The starting design is an antibody Fv directed at a YdhG-like domain-containing protein from Clostridia.

Target sequence: MGAASVPEYVASLNEEQQRHIRAFIGFMNTEFPQLTNKISFSMPMWLVGKKMNEGYVAISAAKNHFSIHFSDEAFLNGLAESLPACKKGKRCINIKYGDEKSLHVVEESISDFLKLYHS

Starting design: VH: QVQLVQSGGEVKKPGASVKVSCKASGYTSKNVFLSWVRQAPGQGLEWMGWIFLQEGTAKYAQKVQGRVSMTIDTHTSTANMELRSLRSDDTAVYYCAKDQYGPSSPSLSPGLDVWGQGTTVTVSS VL: DVVMTQSPLSLPVTLGQPASISCRSSQSLLDDDGNILISWFQQRPGQSPRRLIYKVSNRDSGVPDRFSGSGSGTDFTLKISRVEAEDVGVYYCMQDDHSTDTFGGGTKVEIK

Structure prediction before any mutation:
Amino acid sequence: MGAASVPEYVASLNEEQQRHIRAFIGFMNTEFPQLTNKISFSMPMWLVGKKMNEGYVAISAAKNHFSIHFSDEAFLNGLAESLPACKKGKRCINIKYGDEKSLHVVEESISDFLKLYHS
Amino acid sequence: QVQLVQSGGEVKKPGASVKVSCKASGYTSKNVFLSWVRQAPGQGLEWMGWIFLQEGTAKYAQKVQGRVSMTIDTHTSTANMELRSLRSDDTAVYYCAKDQYGPSSPSLSPGLDVWGQGTTVTVSS
Amino acid sequence: DVVMTQSPLSLPVTLGQPASISCRSSQSLLDDDGNILISWFQQRPGQSPRRLIYKVSNRDSGVPDRFSGSGSGTDFTLKISRVEAEDVGVYYCMQDDHSTDTFGGGTKVEIK
């Protein structure tokens, strides 16, 4: 999967996926305009610093859910405890399309996640 | 622990608006959705929508979409539900109820575990 | 949208006897990830609803063990193993799909 840009990634998705991914991109760009959104590891990624090891949030679409990825494992484990109805991947939380409450919980947590990288 | 205390009953004419308040006390937990549920006389429970208290984002039931607004005043920990263009069939007891996503299982599973005492709204000419 | 249908609408029961309340969804609610929640509520005369059961079968703290919930797919049941006088009231099921809540129509439990 070799999308060269975020618009190309989104264009490769079906209509339902596009709606959810565009909404998340809109949320991130409105709430965190200081972060650079680019393709990394074949998905839209927002870097806190210049490199991935300086923190990131990412989103990827699957057939029946989308995944929001976090670079900090301890943070993700704590978030997953607040969302016992969502499956946790290695570095992501999986949110079924239409699960609006879980998405809001995750979105609200992003500013707490970013605080790990402020000083 | 958590208590939800609602505003007093109201009598309104058709076409008016009503605002019902729900004040939360005894908690500081995050990830709370406050739902509004109404019950017409002799009828069952009808969900009207929820507000996510941390952001003020709301979702409304289709039946009341366009007539309802839900807001939160974080300074006073008070949620408000406003229903506009009232009709006689809006006569009901209106409840707020807590829905929380949290790590302390089993008591924090979502599903309206704490309810307010109810606010009677009567719409009559 | 999901419609939740309760039966019976009225349930007269002799003290000490079991009671069973059924709730059926218009769509399959097979729990593949735990994303769909079924709860049961009791509303005593003149009171706010009180949650008894969450996630199909889990009792809330302080709920007597004579109450139990079960079910899957489209069919869910609340059972009271031995009805007591204090169990009079209306019982509601509710489905929460993490987006909207849908209540059943209610079942009125009365003592014969």

Heavy-chain residues carry the prefix H:, light-chain residues L:, and target residues none. Numbering runs sequentially along each chain, not by an antibody scheme. Every structure and outcome here is predicted by computer, and none has been measured.

The heavy chain lies along a target helix, with H:Phe33, H:Trp50, H:Phe52 and H:Tyr101 covering the stretch from Lys101 to Glu108. H:Asp99, L:Asp96 and L:Asp101 form salt bridges with Lys101, while H:Lys59 pairs with Glu100 and H:Lys30 with Asp112. H:Glu55 sits near Glu107 and Glu108, and the light chain reaches the loop around Ala85 and Lys87. Each round alters the parent sequence, meaning the best design so far.

Round 1 combines H:p.Phe33Asp, H:p.Glu55Lys and H:p.Pro103Gln. Computed binding goes down sharply, and the complex can no longer be placed with confidence. In the parent, H:Phe33 rests on Lys101, His104 and Val105, H:Glu55 faces like charges, and H:Pro103 only grazes Glu81 and Ser82. Trading a well-packed ring for a small carboxylate is a plausible culprit, but the changes cannot be judged separately. None is kept.

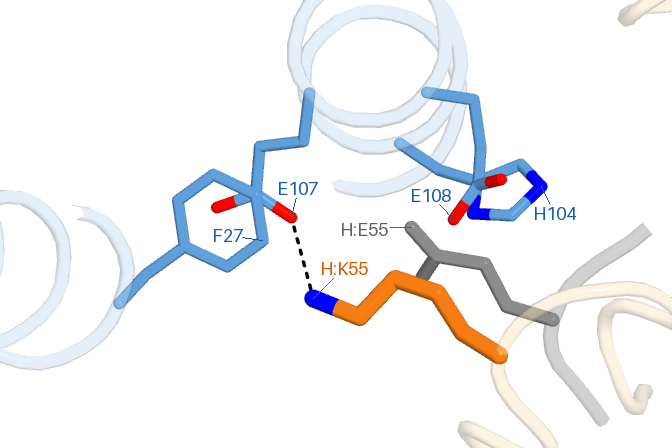
H:p.Glu55Lys near Phe27, His104, Glu107 and Glu108, with the old side chain in gray, the new one in orange and target residues in blue. Dashes in these pictures mark polar contacts in a single prediction; some don't hold up in repeat predictions, and the text doesn't count them.

Round 2 makes H:p.Lys30Arg in CDR-H1, and computed binding holds steady. Arginine forms the same salt bridge to Asp112 as lysine, so either positive side chain seems to serve. The parent keeps its lysine.

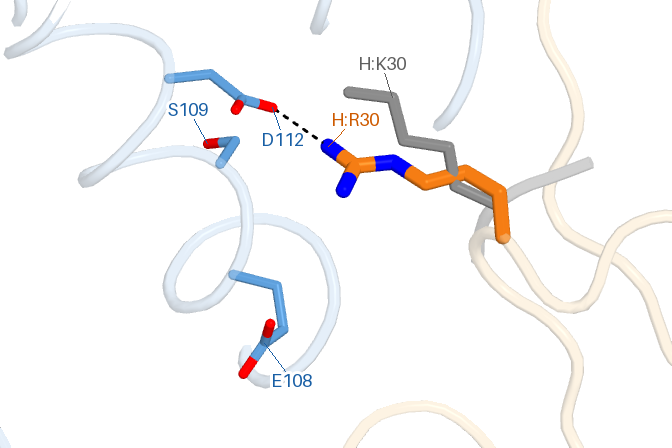
H:p.Lys30Arg beside Glu108, Ser109 and Asp112.

With H:p.Phe52Tyr in round 3, computed binding goes down. Both rings lie against His104 and Glu108 from CDR-H2, so the contacts do not explain the loss. Tyrosine's hydroxyl may be costly to bury without a hydrogen-bond partner. Phenylalanine stays.

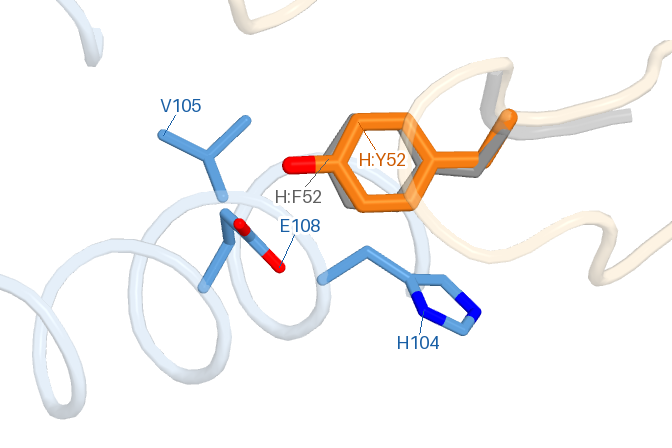
H:p.Phe52Tyr with His104, Val105 and Glu108.

Round 4 brings H:p.Glu55Arg, also in CDR-H2, and computed binding goes up by a wide margin. The old glutamate held a negative charge close to Glu107 and Glu108. Arginine instead leans on Glu108 and forms salt bridges with it and with Glu31, farther back in the target's sequence. The gain probably comes from replacing repulsion with attraction, using a side chain long enough to span these carboxylates. This variant becomes the parent sequence.

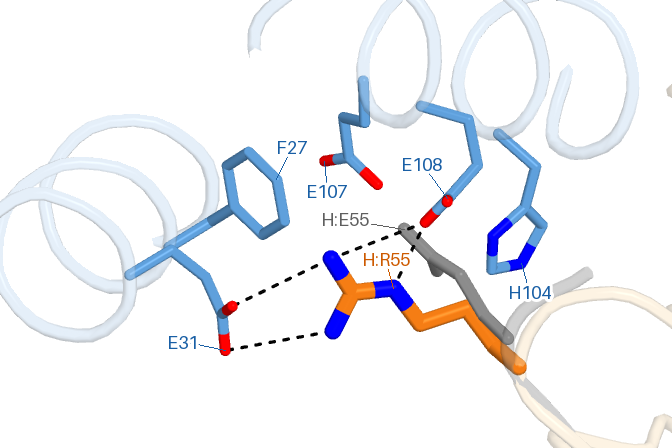
H:p.Glu55Arg among Phe27, Glu31, His104, Glu107 and Glu108.

In round 5, L:p.Gly34Pro leaves computed binding about level. The glycine in CDR-L1 has no lasting contact with the target, whereas proline settles against Ala85 and Cys86. Added contact does not always bring a predicted benefit, and the parent is unchanged.

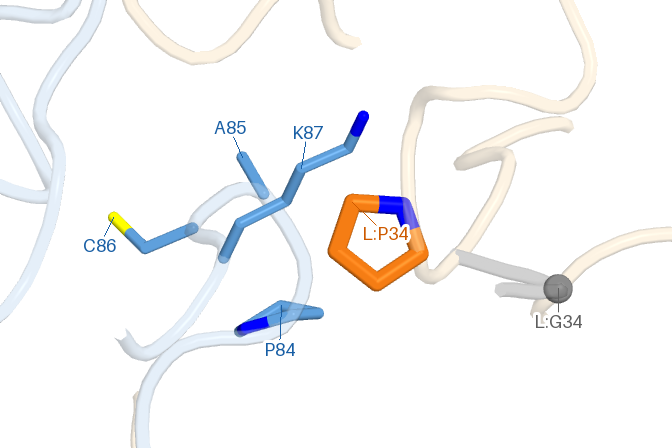
L:p.Gly34Pro by Pro84, Ala85, Cys86 and Lys87, with the old binder laid onto the new pose.

Round 6 joins L:p.Gly34Pro with L:p.Asn35Asp and L:p.His98Leu. Computed binding goes up. The proline now meets Pro84 and Cys86. Residue L:35 stays against Pro84, and its hydrogen bond to that residue's backbone now comes from its own backbone. In CDR-L3, histidine lay on Ala85 and Asp99, with main-chain hydrogen bonds to Glu100 and Lys101; leucine rests on the strand residue Lys96.

The neighbors adjust too. L:Asp33 gains a salt bridge to Lys96 and contact with Ala85, and H:Gln54 hydrogen-bonds to Glu108. Meanwhile H:Lys59 and L:Ser99 lose polar links to Glu100, and L:Asp101 loses its bridge to Lys101. Proline alone made no clear difference, so the gain likely needs at least one of the other changes, though neither is isolated. All three enter the parent sequence.

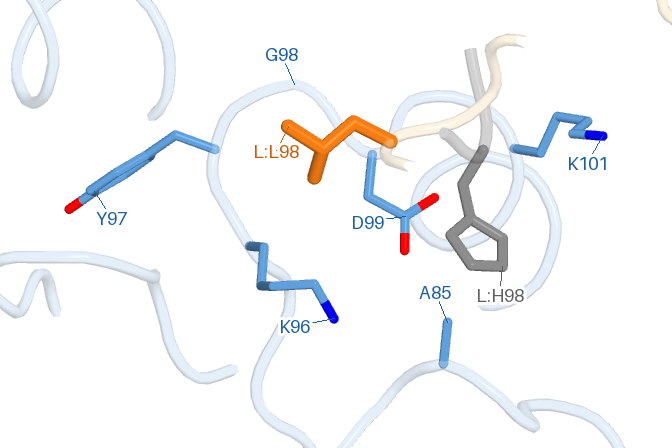
L:p.His98Leu with Ala85, Lys96, Asp99 and Lys101.

Round 7 tests H:p.Thr57Ser, and computed binding scarcely moves. Threonine nestles against His104, while serine, a methyl group smaller, hydrogen-bonds to it. The exchange appears to be even, and threonine remains.

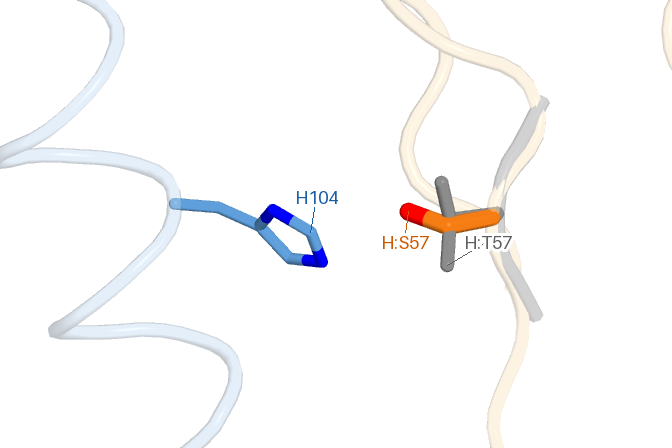
H:p.Thr57Ser next to His104.

L:p.Leu98Glu follows in round 8, sending computed binding down. Glutamate leaves Lys96 and takes up much the same contacts as the original histidine, including the main-chain bonds to Glu100 and Lys101. That puts its negative charge beside Asp99. The bridge from L:Asp33 to Lys96 also goes, while H:Lys59 and L:Ser99 recover their links to Glu100. Repulsion and the weaker hold on Lys96 may outweigh the restored bonds. Leucine is retained.

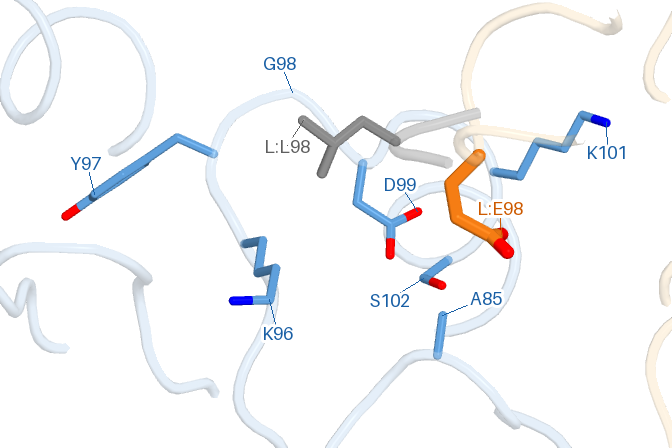
L:p.Leu98Glu amid Ala85, Lys96, Asp99 and Lys101.

Round 9 introduces H:p.Tyr101Glu in CDR-H3. Computed binding goes down steeply. The tyrosine spans Pro84, Lys101 and Val105, linking the target's loop and helix, but glutamate merely brushes Ser82 and does not pair with Lys101. CDR-L1 also loses some contact with Pro84 and Ala85. The site appears to need a broad, largely nonpolar surface, and the parent keeps tyrosine.

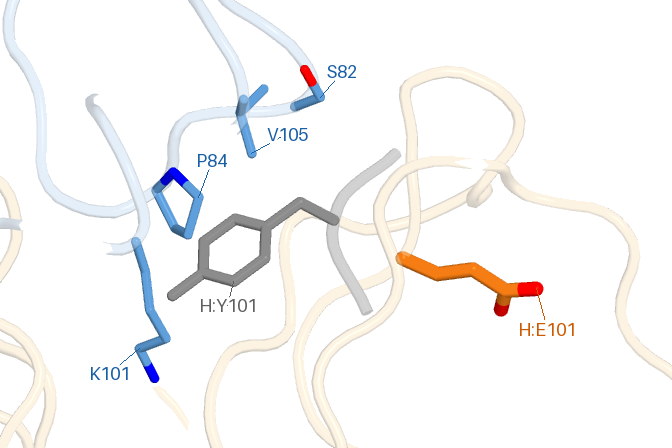
H:p.Tyr101Glu with Ser82, Pro84, Lys101 and Val105.

Round 10 groups H:p.Phe33Tyr, H:p.Gly102Glu and L:p.Lys55Ser. Computed binding goes far down, and no reliable pose emerges. A hydroxyl might crowd the spot where H:Phe33 meets the helix, a glutamate replacing H:Gly102 might be repelled by nearby Glu81, and serine might be too short to reach Pro84 as L:Lys55 does. These remain guesses, and the set is dropped.

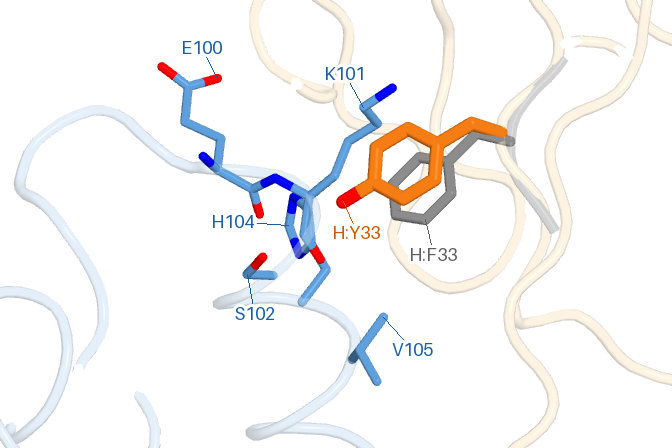
H:p.Phe33Tyr near Lys101, His104 and Val105, with the variant laid onto the earlier design's pose.

Under L:p.Asp32Gly, L:p.Pro34Gly and L:p.Asp101Ile in round 11, computed binding goes down. Removing the L:Asp32 side chain takes away its salt bridge to Lys87, and glycine at L:34 only skims the loop that proline lay against. L:Asp33 loses its bridge to Lys96 as well. Residue L:101 is marginal to Lys101 both before and after. A looser CDR-L1 is the likeliest explanation, though no single change can be blamed. The parent stands.

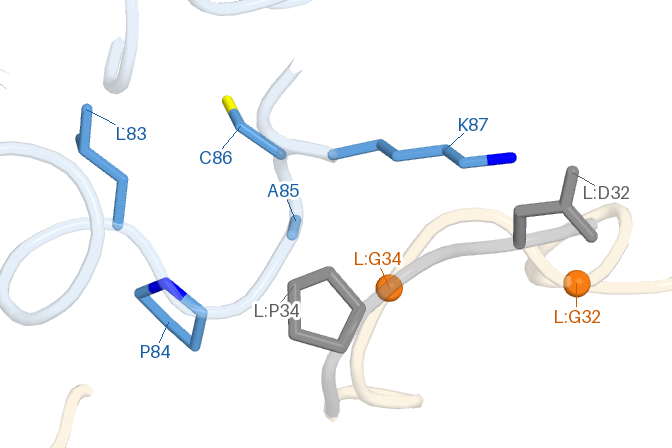
L:p.Pro34Gly and L:p.Asp32Gly along Pro84, Ala85, Cys86 and Lys87.

Round 12 makes H:p.Arg55Asn, and computed binding goes down heavily. The shorter, neutral asparagine hydrogen-bonds to Glu108 but cannot replace the salt bridges to Glu31 and Glu108, and neighboring H:Gln54 loses its own hydrogen bond. This suggests that arginine contributes real attraction in the model, beyond relieving the original repulsion. It stays in the parent.

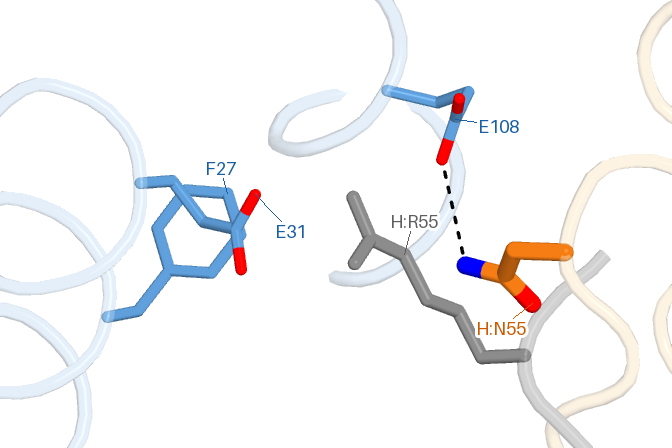
H:p.Arg55Asn with Phe27, Glu31 and Glu108.

Round 13 applies L:p.Asp96Pro in CDR-L3. Down goes computed binding. The aspartate formed a salt bridge with Lys101, whereas proline has no stable contact with the target. L:Asp101 picks up a bridge to that lysine, but H:Tyr101 and L:Pro34 slip off Pro84. The cost could reflect the lost charge, proline's constraint on the loop, or both. Aspartate is kept.

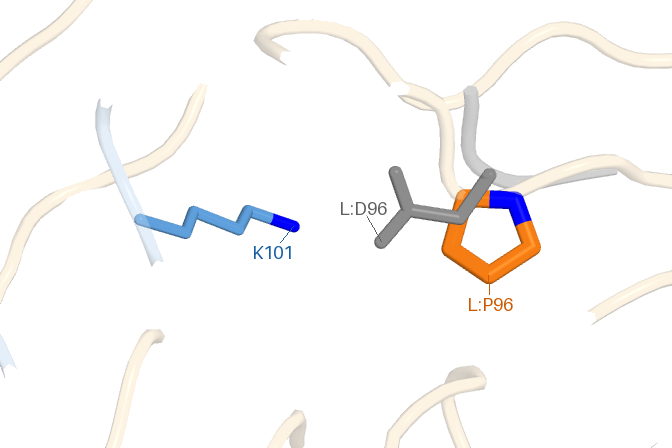
L:p.Asp96Pro beside Lys101.

In round 14, H:p.Arg55His, L:p.Asp33Arg and L:p.Ser99Val arrive together, and computed binding goes down a long way. Histidine touches Glu108 without arginine's salt bridges. Arginine at L:33 still meets Ala85 but sets a positive charge next to Lys96, which now pairs with L:Asp32. Valine lacks the hydroxyl of L:Ser99, and the hydrogen bonds to Asp99 and the backbone of Glu100 and Lys101 disappear. Each change could contribute, and none is carried forward.

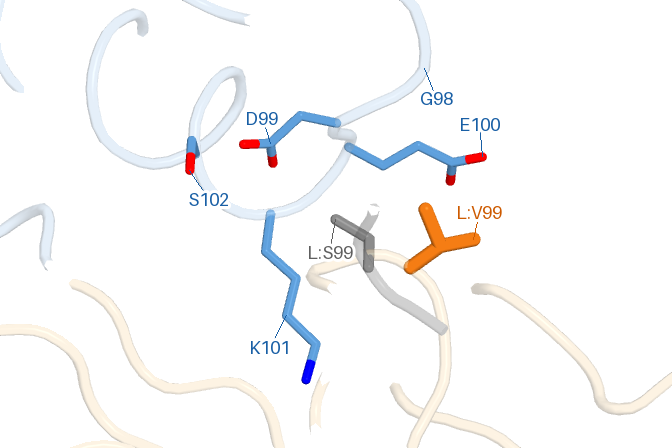
L:p.Ser99Val by Gly98, Asp99, Glu100, Lys101 and Ser102.

The best design is therefore the one from round 6, carrying H:p.Glu55Arg, L:p.Gly34Pro, L:p.Asn35Asp and L:p.His98Leu. Its computed binding is far above that of the start, and its interface is predicted with confidence.

Final design: VH: QVQLVQSGGEVKKPGASVKVSCKASGYTSKNVFLSWVRQAPGQGLEWMGWIFLQRGTAKYAQKVQGRVSMTIDTHTSTANMELRSLRSDDTAVYYCAKDQYGPSSPSLSPGLDVWGQGTTVTVSS VL: DVVMTQSPLSLPVTLGQPASISCRSSQSLLDDDPDILISWFQQRPGQSPRRLIYKVSNRDSGVPDRFSGSGSGTDFTLKISRVEAEDVGVYYCMQDDLSTDTFGGGTKVEIK

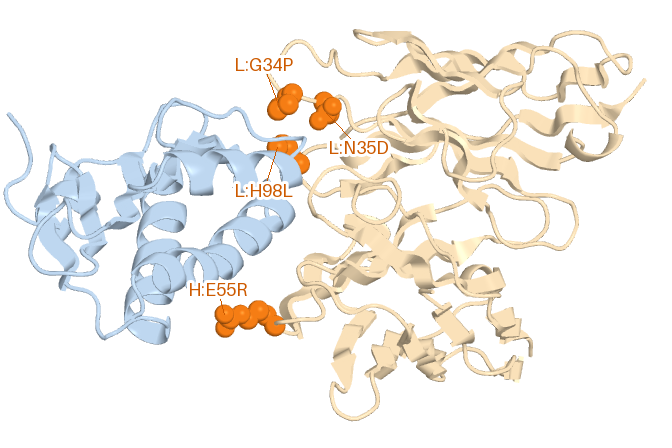
The whole final complex, with the target in pale blue, the binder in pale orange and side chains that differ from the start as orange spheres.

For this target, the predictions favor an aromatic cover over the helix from Lys101 to Glu108, with charges matched around it. They favor tyrosine at H:101 and phenylalanine over tyrosine at H:52. Phenylalanine at H:33 also looks worth keeping, although it is only ever altered alongside other residues. The clearest preference is for arginine at H:55, reaching Glu31 and Glu108. H:30 accepts lysine or arginine, and H:57 threonine or serine.

On the light chain, the predictions favor aspartate at L:96 for Lys101 and leucine over glutamate at L:98. Evidence from grouped changes also supports aspartates at L:32 and L:33 for Lys87 and Lys96, proline and aspartate at L:34 and L:35 against Pro84, and serine at L:99 for hydrogen bonding. They disfavor acidic side chains at H:55 or near the target's Asp99, short or neutral replacements for H:Arg55, and swapping the central aromatic rings for carboxylates.